The target is a nitrogen fixation protein from Alphaproteobacteria, or possibly one domain of it. Its site is built mostly from loops and is rich in arginine, lysine and small polar side chains.

Target sequence: MRIAVTSQNFRTVTGHAGKTRRFLLYEVGADGEPNETGRLDLPKDMTVHSASPDAPHPLDDCDCIVTGSCGEGFPRKMARRHISVYVTDLTDPAAAVRAAASGRTTH

Starting minibinder, 77 residues: QLGGEIYTLEEFRTAMYAFVRGQALSELSERIVLPHVDEIVASIKSSGLKELNLAEFEAKEDQVIAMMEKLWALEDQ

The predicted pose of the binder on its target:
């Protein structure tokens, strides 16, 4: 399972998934443990807000986006790309990824 | 990009200006955030501090990020 966390500082979970450029990338294996695999720093015109909904997007490789917040239409945009959205008040990225991967009990 | 674990106030200001200008903010929102960075610097200076350690730098950076997120929420309205 591949998870992208919105993270403007590359340290914590941050908000507004539609307008942020920066994501921490994680992979969660069968043991349920998150492993940071990389970082994504989108061009300014390639934020989800700015990007064409009909074109391939760098986030298309992810199964889930974890974020502190998003605009009202963001989950619908991601659903069209087969990407689930997990909104959390957790600030530690690995903890937030673990919660998102373990299921839907933290909504 | 940043020097060691001690940062001058000017290094902080310069880093935050570059960071803010790289974001997907409206022109109006940018005109609000950049003066906010200057206010943070002025406040640190008035407290007698000339430099920031990494933890202090990161705390102030997080204040800038919080302001940007508020402005993005307002832009959605």
């Amino acid at each position: 399972m591949r998870i992208a966390v919105t993270s403007q500082n590359f340290r914590t979970v941050t908000g507004h998934a539609g307008k942020t450029r920066r994501f921490l990338l994680y992979e969660v294996g069968a043991d349920g443990e998150p492993n940071e695999t990389g970082r994504l720093d989108l061009p300014k015109d390639m934020t989800v807000h700015s990007a064409s909904p009909d074109a391939p997007h760098p986030l298309d490789d992810c199964d889930c986006i974890v974020t502190g917040s998003c605009g009202e239409g963001f989950p619908r945009k991601m659903a069209r790309r087969h990407i689930s959205v997990y909104v959390t008040d957790l600030t530690d990225p690995a903890a937030a990824v673990r919660a998102a991967a373990s299921g839907r009990t933290t909504h | 990009q940043l020097g060691g674990e001690i940062y001058t106030l000017e290094e902080f200001r310069t880093a935050m200006y570059a960071f803010v200008r790289g974001q997907a903010l409206s022109e109006l929102s940018e005109r609000i955030v950049l003066p906010h960075v200057d206010e943070i610097v002025a406040s640190i200076k008035s407290s007698g501090l000339k430099e920031l350690n990494l933890a202090e730098f990161e705390a102030k950076e997080d204040q800038v990020i919080a302001m940007m997120e508020k402005l993005w929420a307002l832009e959605d309205q």

All structures and binding effects here come from computation rather than experiment. The binder meets the site with helix 3, the end of helix 1 and the loop after helix 1. Each mutant is made from, and compared with, the incumbent, meaning the best design so far.

L2N+L28R+E56Q changes a loop leucine, a helix 2 leucine and a helix 3 glutamate, none in steady contact with the target. The mutant is about level by the score, and the incumbent stays. The new side chains make no lasting contact either, which probably explains the tie.

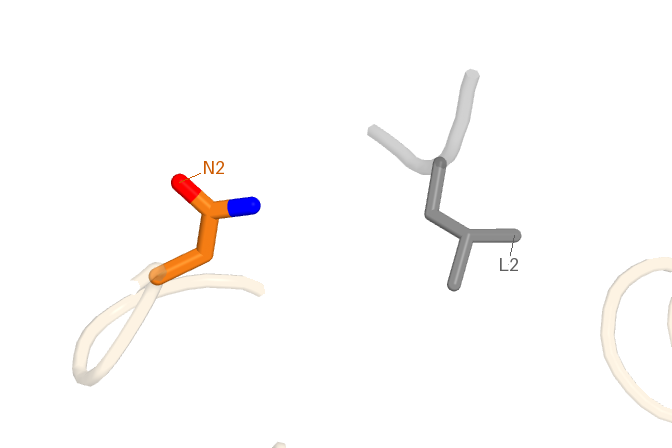
L2N, with the old side chain gray and the new one orange; target residues, blue in close-ups, are too distant to appear. The close-ups each come from a single predicted structure, whose polar contacts are dashed; the description keeps to bonds found in a majority of the models.

E58Q+E61R+E69V replaces three helix 3 glutamates. Glu58 and Glu61 form salt bridges with target Arg11, while Glu69 lies against target Thr14 and Gly15 and hydrogen-bonds to the Gly15 backbone. The mutant underperforms badly in silico and has no reliable bound structure. Arginine may repel Arg11, and a valine side chain cannot hydrogen-bond.

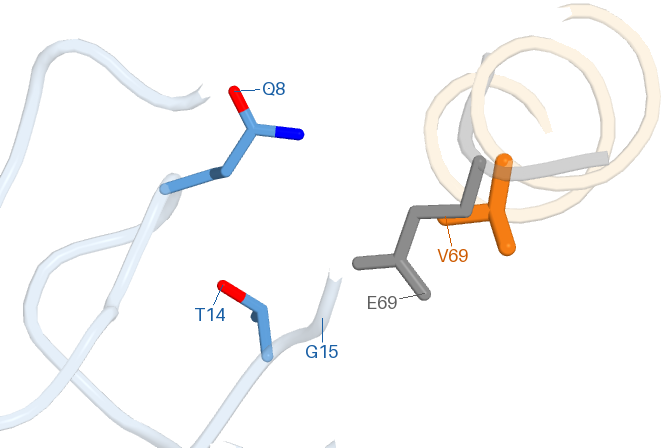
E69V overlaid on the earlier pose, beside target Gln8, Thr14 and Gly15.

E58Q+E69G+W72Y alters two of those glutamates and Trp72, which rests against target Gln8, His16, Lys19 and Thr20. Together the changes are expected to hurt greatly. The binder's placement becomes uncertain, perhaps because glycine removes a bonding side chain and tyrosine covers less surface than tryptophan.

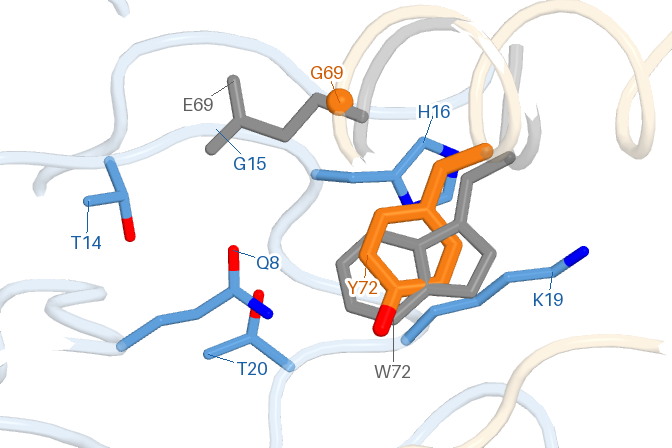
W72Y and E69G, with target Gln8, Thr14, Gly15, His16, Lys19 and Thr20.

G22Q+I65Y+W72R changes the same tryptophan, along with Gly22, which has a backbone hydrogen bond to target Arg21, and Ile65, which sits against target Gln8 and Asn9. The result is far inferior by the score. No dependable complex emerges, though an arginine beside target Lys19 plausibly adds repulsion.

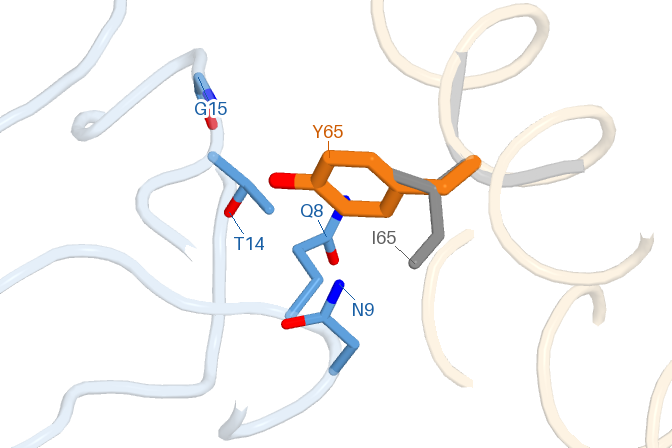
I65Y overlaid on the earlier pose, with target Gln8, Asn9, Thr14 and Gly15.

G22E+E69G swaps the residue types at the binder positions bonded to target Arg21 and Gly15. In silico it underperforms severely and finds no settled orientation. Crowding at position 22 could be responsible, as could the lost glutamate or a helix-weakening glycine at 69.

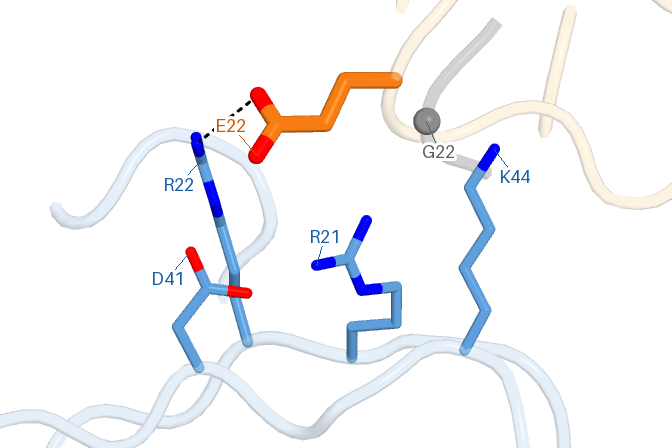
G22E, with target Arg21, Arg22, Asp41 and Lys44.

A24N+I65S changes loop residue Ala24, which only grazes target Lys19, Lys44 and Thr47, and Ile65, the neighbor of target Gln8 and Asn9. The pair is expected to hurt. Asn24 contacts Lys19 and hydrogen-bonds to target Thr47 and Ser50, and Ser65 bonds to Gln8, but binder Asp76 loses its salt bridge to Lys19. That loss and the missing isoleucine packing may outweigh the new bonds.

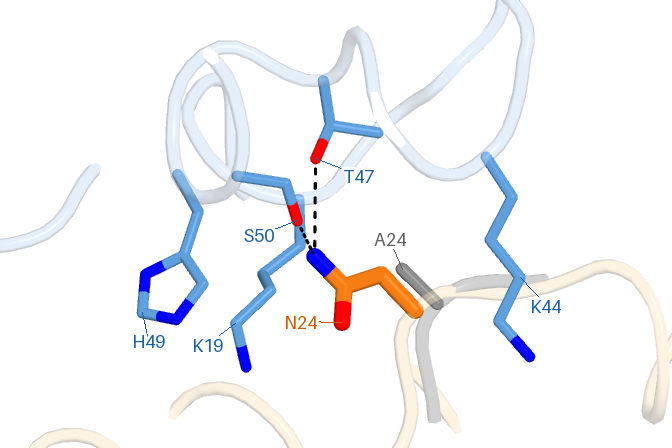
A24N, with target Lys19, Lys44, Thr47, His49 and Ser50.

R21K+A24T+E69Q involves binder Arg21, which has a backbone hydrogen bond to target Lys44, the lightly engaged Ala24, and Glu69 at target Gly15. This mutant is inferior by the score. Lys21 and Gln69 keep the old hydrogen bonds, Gln69 adds one to target Gln8, and Thr24 bonds to the target Lys19 backbone. The Asp76 salt bridge again disappears, however, and shedding negative charge may be costly at this basic site.

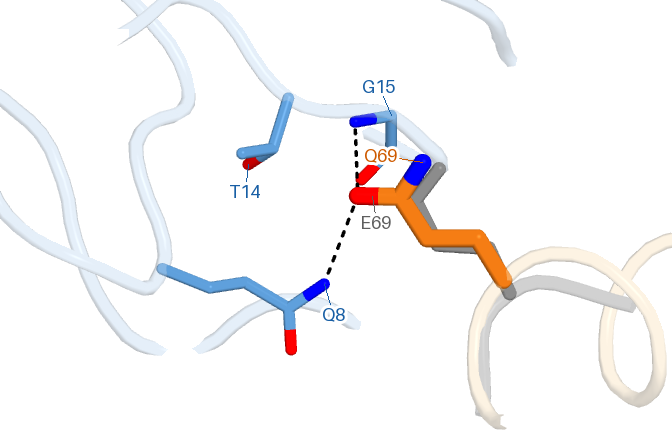
E69Q, with target Gln8, Thr14 and Gly15.

E58M+E69N+D76I replaces the acids facing target Arg11 and Gly15, plus Asp76, which hydrogen-bonds to target His16 and pairs with Lys19. It underperforms by a wide margin in silico. There is no trustworthy pose, but weaker charge attraction is a likely cause.

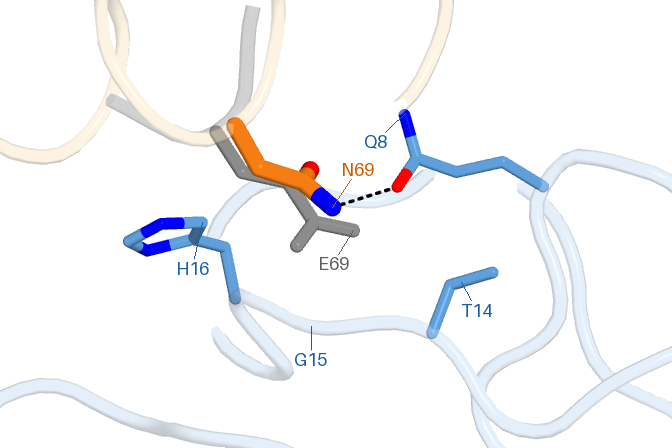
E69N, with target Gln8, Thr14, Gly15 and His16.

A24D+E58Q changes the alanine that skims target Thr47 and a glutamate paired with target Arg11. The mutant outperforms the incumbent in silico, and both changes carry forward. Asp24 hydrogen-bonds to target Thr47, His49 and Ser50, while Gln58 stays against Arg11 without the salt bridge. The gain probably comes from a carboxylate accepting bonds from this polar cluster, although neither change is tested alone.

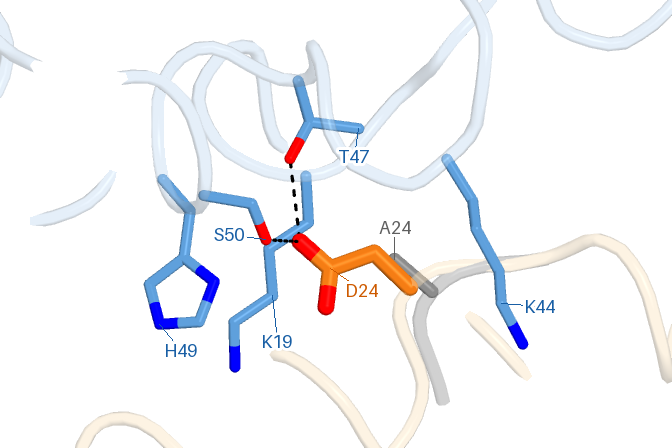
A24D, with target Lys19, Lys44, Thr47, His49 and Ser50.

I65M+E69D+D76E alters the helix 3 residues that meet target Gln8 and Asn9, Gln8 and Gly15, and His16 and Lys19, respectively. The set is expected to hurt severely, and the complex cannot be modelled with confidence. Since all charges are preserved, side-chain length and shape seem to matter too.

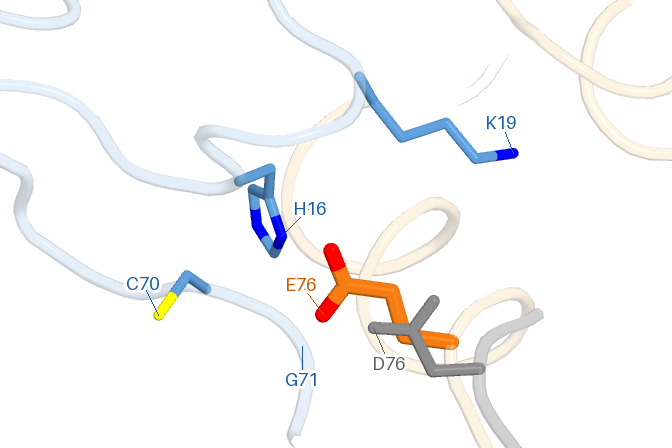
D76E, with target His16, Lys19, Cys70 and Gly71.

G22E+Q23E+M68E puts glutamate in place of Gly22, bonded to target Arg21, of Gln23, which brushes target Gln8, Arg21 and Lys44, and of Met68, which just reaches Gln8. By the score it is far inferior, with no convincing bound arrangement. Extra negative charge evidently does not suffice, and the lost glycine is one suspect.

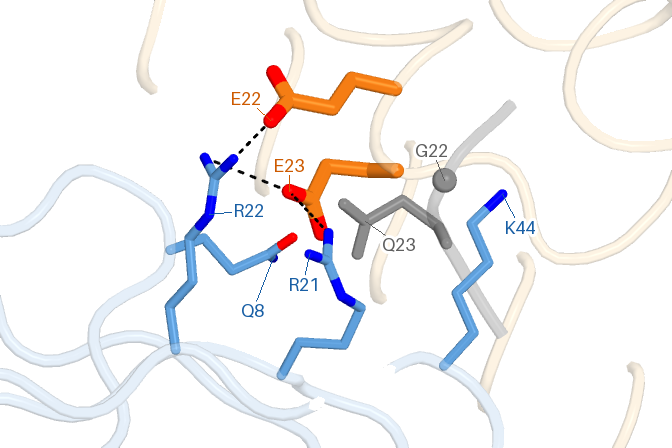
Q23E and G22E, with target Gln8, Arg21, Arg22 and Lys44.

R21D+G22Y+I65Q changes binder Arg21, now only lightly touching target Lys44, together with Gly22 at target Arg21 and Ile65 at target Gln8 and Asn9. The mutant underperforms heavily in silico. Tyr22 keeps the backbone bond and adds hydrogen bonds to target Arg21 and Asp41, and Gln65 lies against target Gln8 and Thr14. Yet binder Asp24 loses its bonds to target Thr47 and His49, suggesting that the bulky ring may displace the neighboring loop.

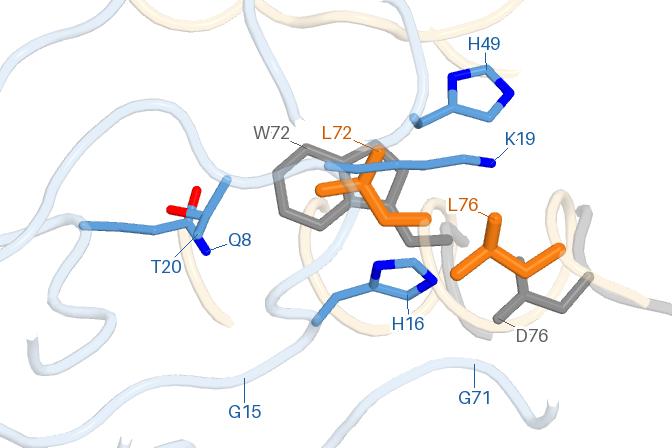

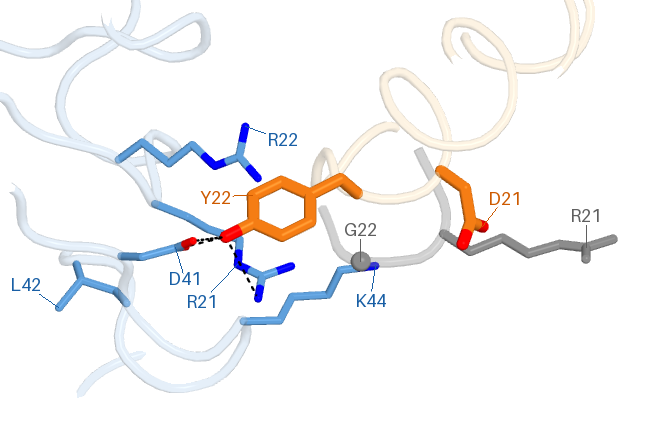

G22Y and R21D, with target Arg21, Arg22, Asp41, Leu42 and Lys44.

R21E+E61D+E75N alters binder Arg21 near target Lys44, plus Glu61 and Glu75, the salt-bridge partners of target Arg11 and Lys19. These changes are expected to hurt a great deal and leave the binding mode unresolved. Aspartate may fall short of Arg11, and asparagine offers Lys19 no charge.

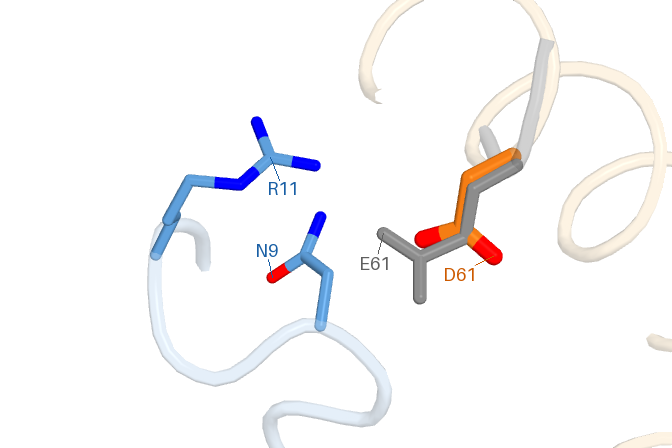
E61D, with target Asn9 and Arg11.

G3P+Q58R+M68E changes Gly3, in a loop without steady target contact, Gln58 against target Arg11, and Met68 at the fringe of target Gln8. Superior by the score, this mutant becomes the incumbent. The contacts do not explain why: Pro3 stays out of the interface, Glu68 hardly meets Gln8, and Arg58 rests on Arg11 despite their like charges.

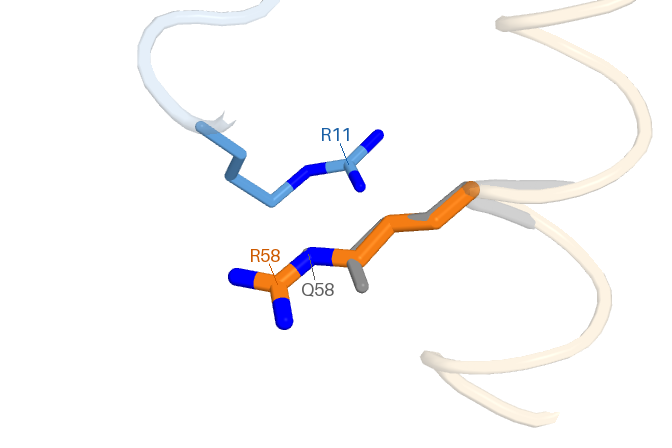
Q58R, with target Arg11.

Q23E+P35A+K45R replaces Gln23, which now hydrogen-bonds to target Gln8, and two helix 2 residues outside the interface. The combination is expected to help and is kept. Glu23 retains the bond and adds a salt bridge to target Arg21. Binder Phe19 gains a backbone bond to that arginine and Glu68 a bond to Gln8, while Glu69 and Trp72 lose some contacts. The new ion pair may account for the gain, though removing a proline could also steady helix 2.

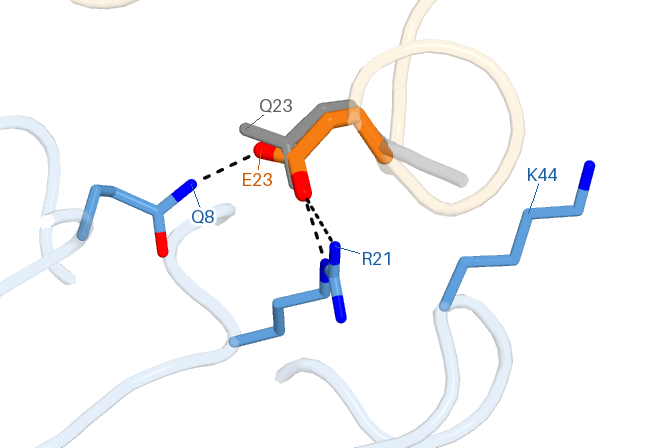
Q23E, with target Gln8, Arg21 and Lys44.

E61W+E75K changes the glutamates paired with target Arg11 and Lys19. It is far inferior by the score and yields no credible complex. Neither new residue can form the old salt bridge, and the lysine probably repels Lys19.

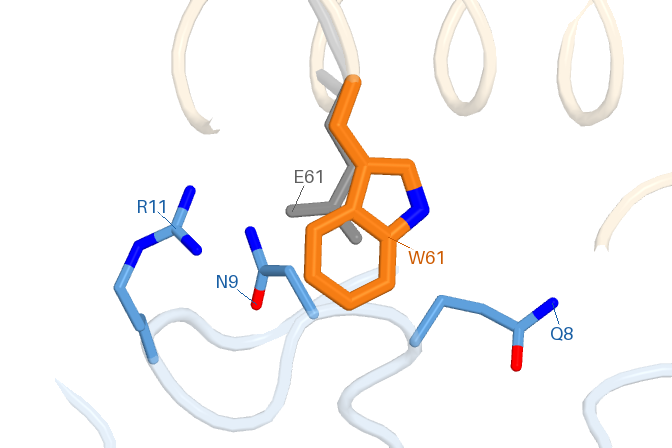
E61W, with target Gln8, Asn9 and Arg11.

The best design overall carries G3P+Q23E+A24D+P35A+K45R+E58R+M68E. It far outperforms the start in silico, and its interface is predicted with confidence.

Final sequence: QLPGEIYTLEEFRTAMYAFVRGEDLSELSERIVLAHVDEIVASIRSSGLKELNLAEFRAKEDQVIAMEEKLWALEDQ

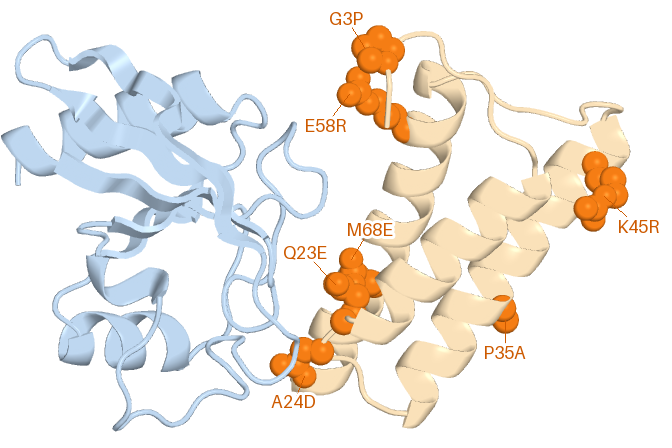
The final complex, with the target pale blue, the binder pale orange and side chains that differ from the start as orange spheres.

The predictions favor a binder with precisely placed acids. In the loop, Glu23 pairs with target Arg21, and Asp24 bonds to target Thr47, His49 and Ser50. On helix 3, Glu61 and Asp62 hold target Arg11, Glu69 reaches the target Gly15 backbone, and Glu75 and Asp76 meet target Lys19. Binder Phe19, Ile65 and Trp72 supply nonpolar packing, while position 58 need not be acidic. The predictions disfavor adding a side chain at Gly22, replacing Ile65 or Trp72, and neutralizing or resizing the acids at 61, 69, 75 and 76, although each warning rests on mutants with several changes.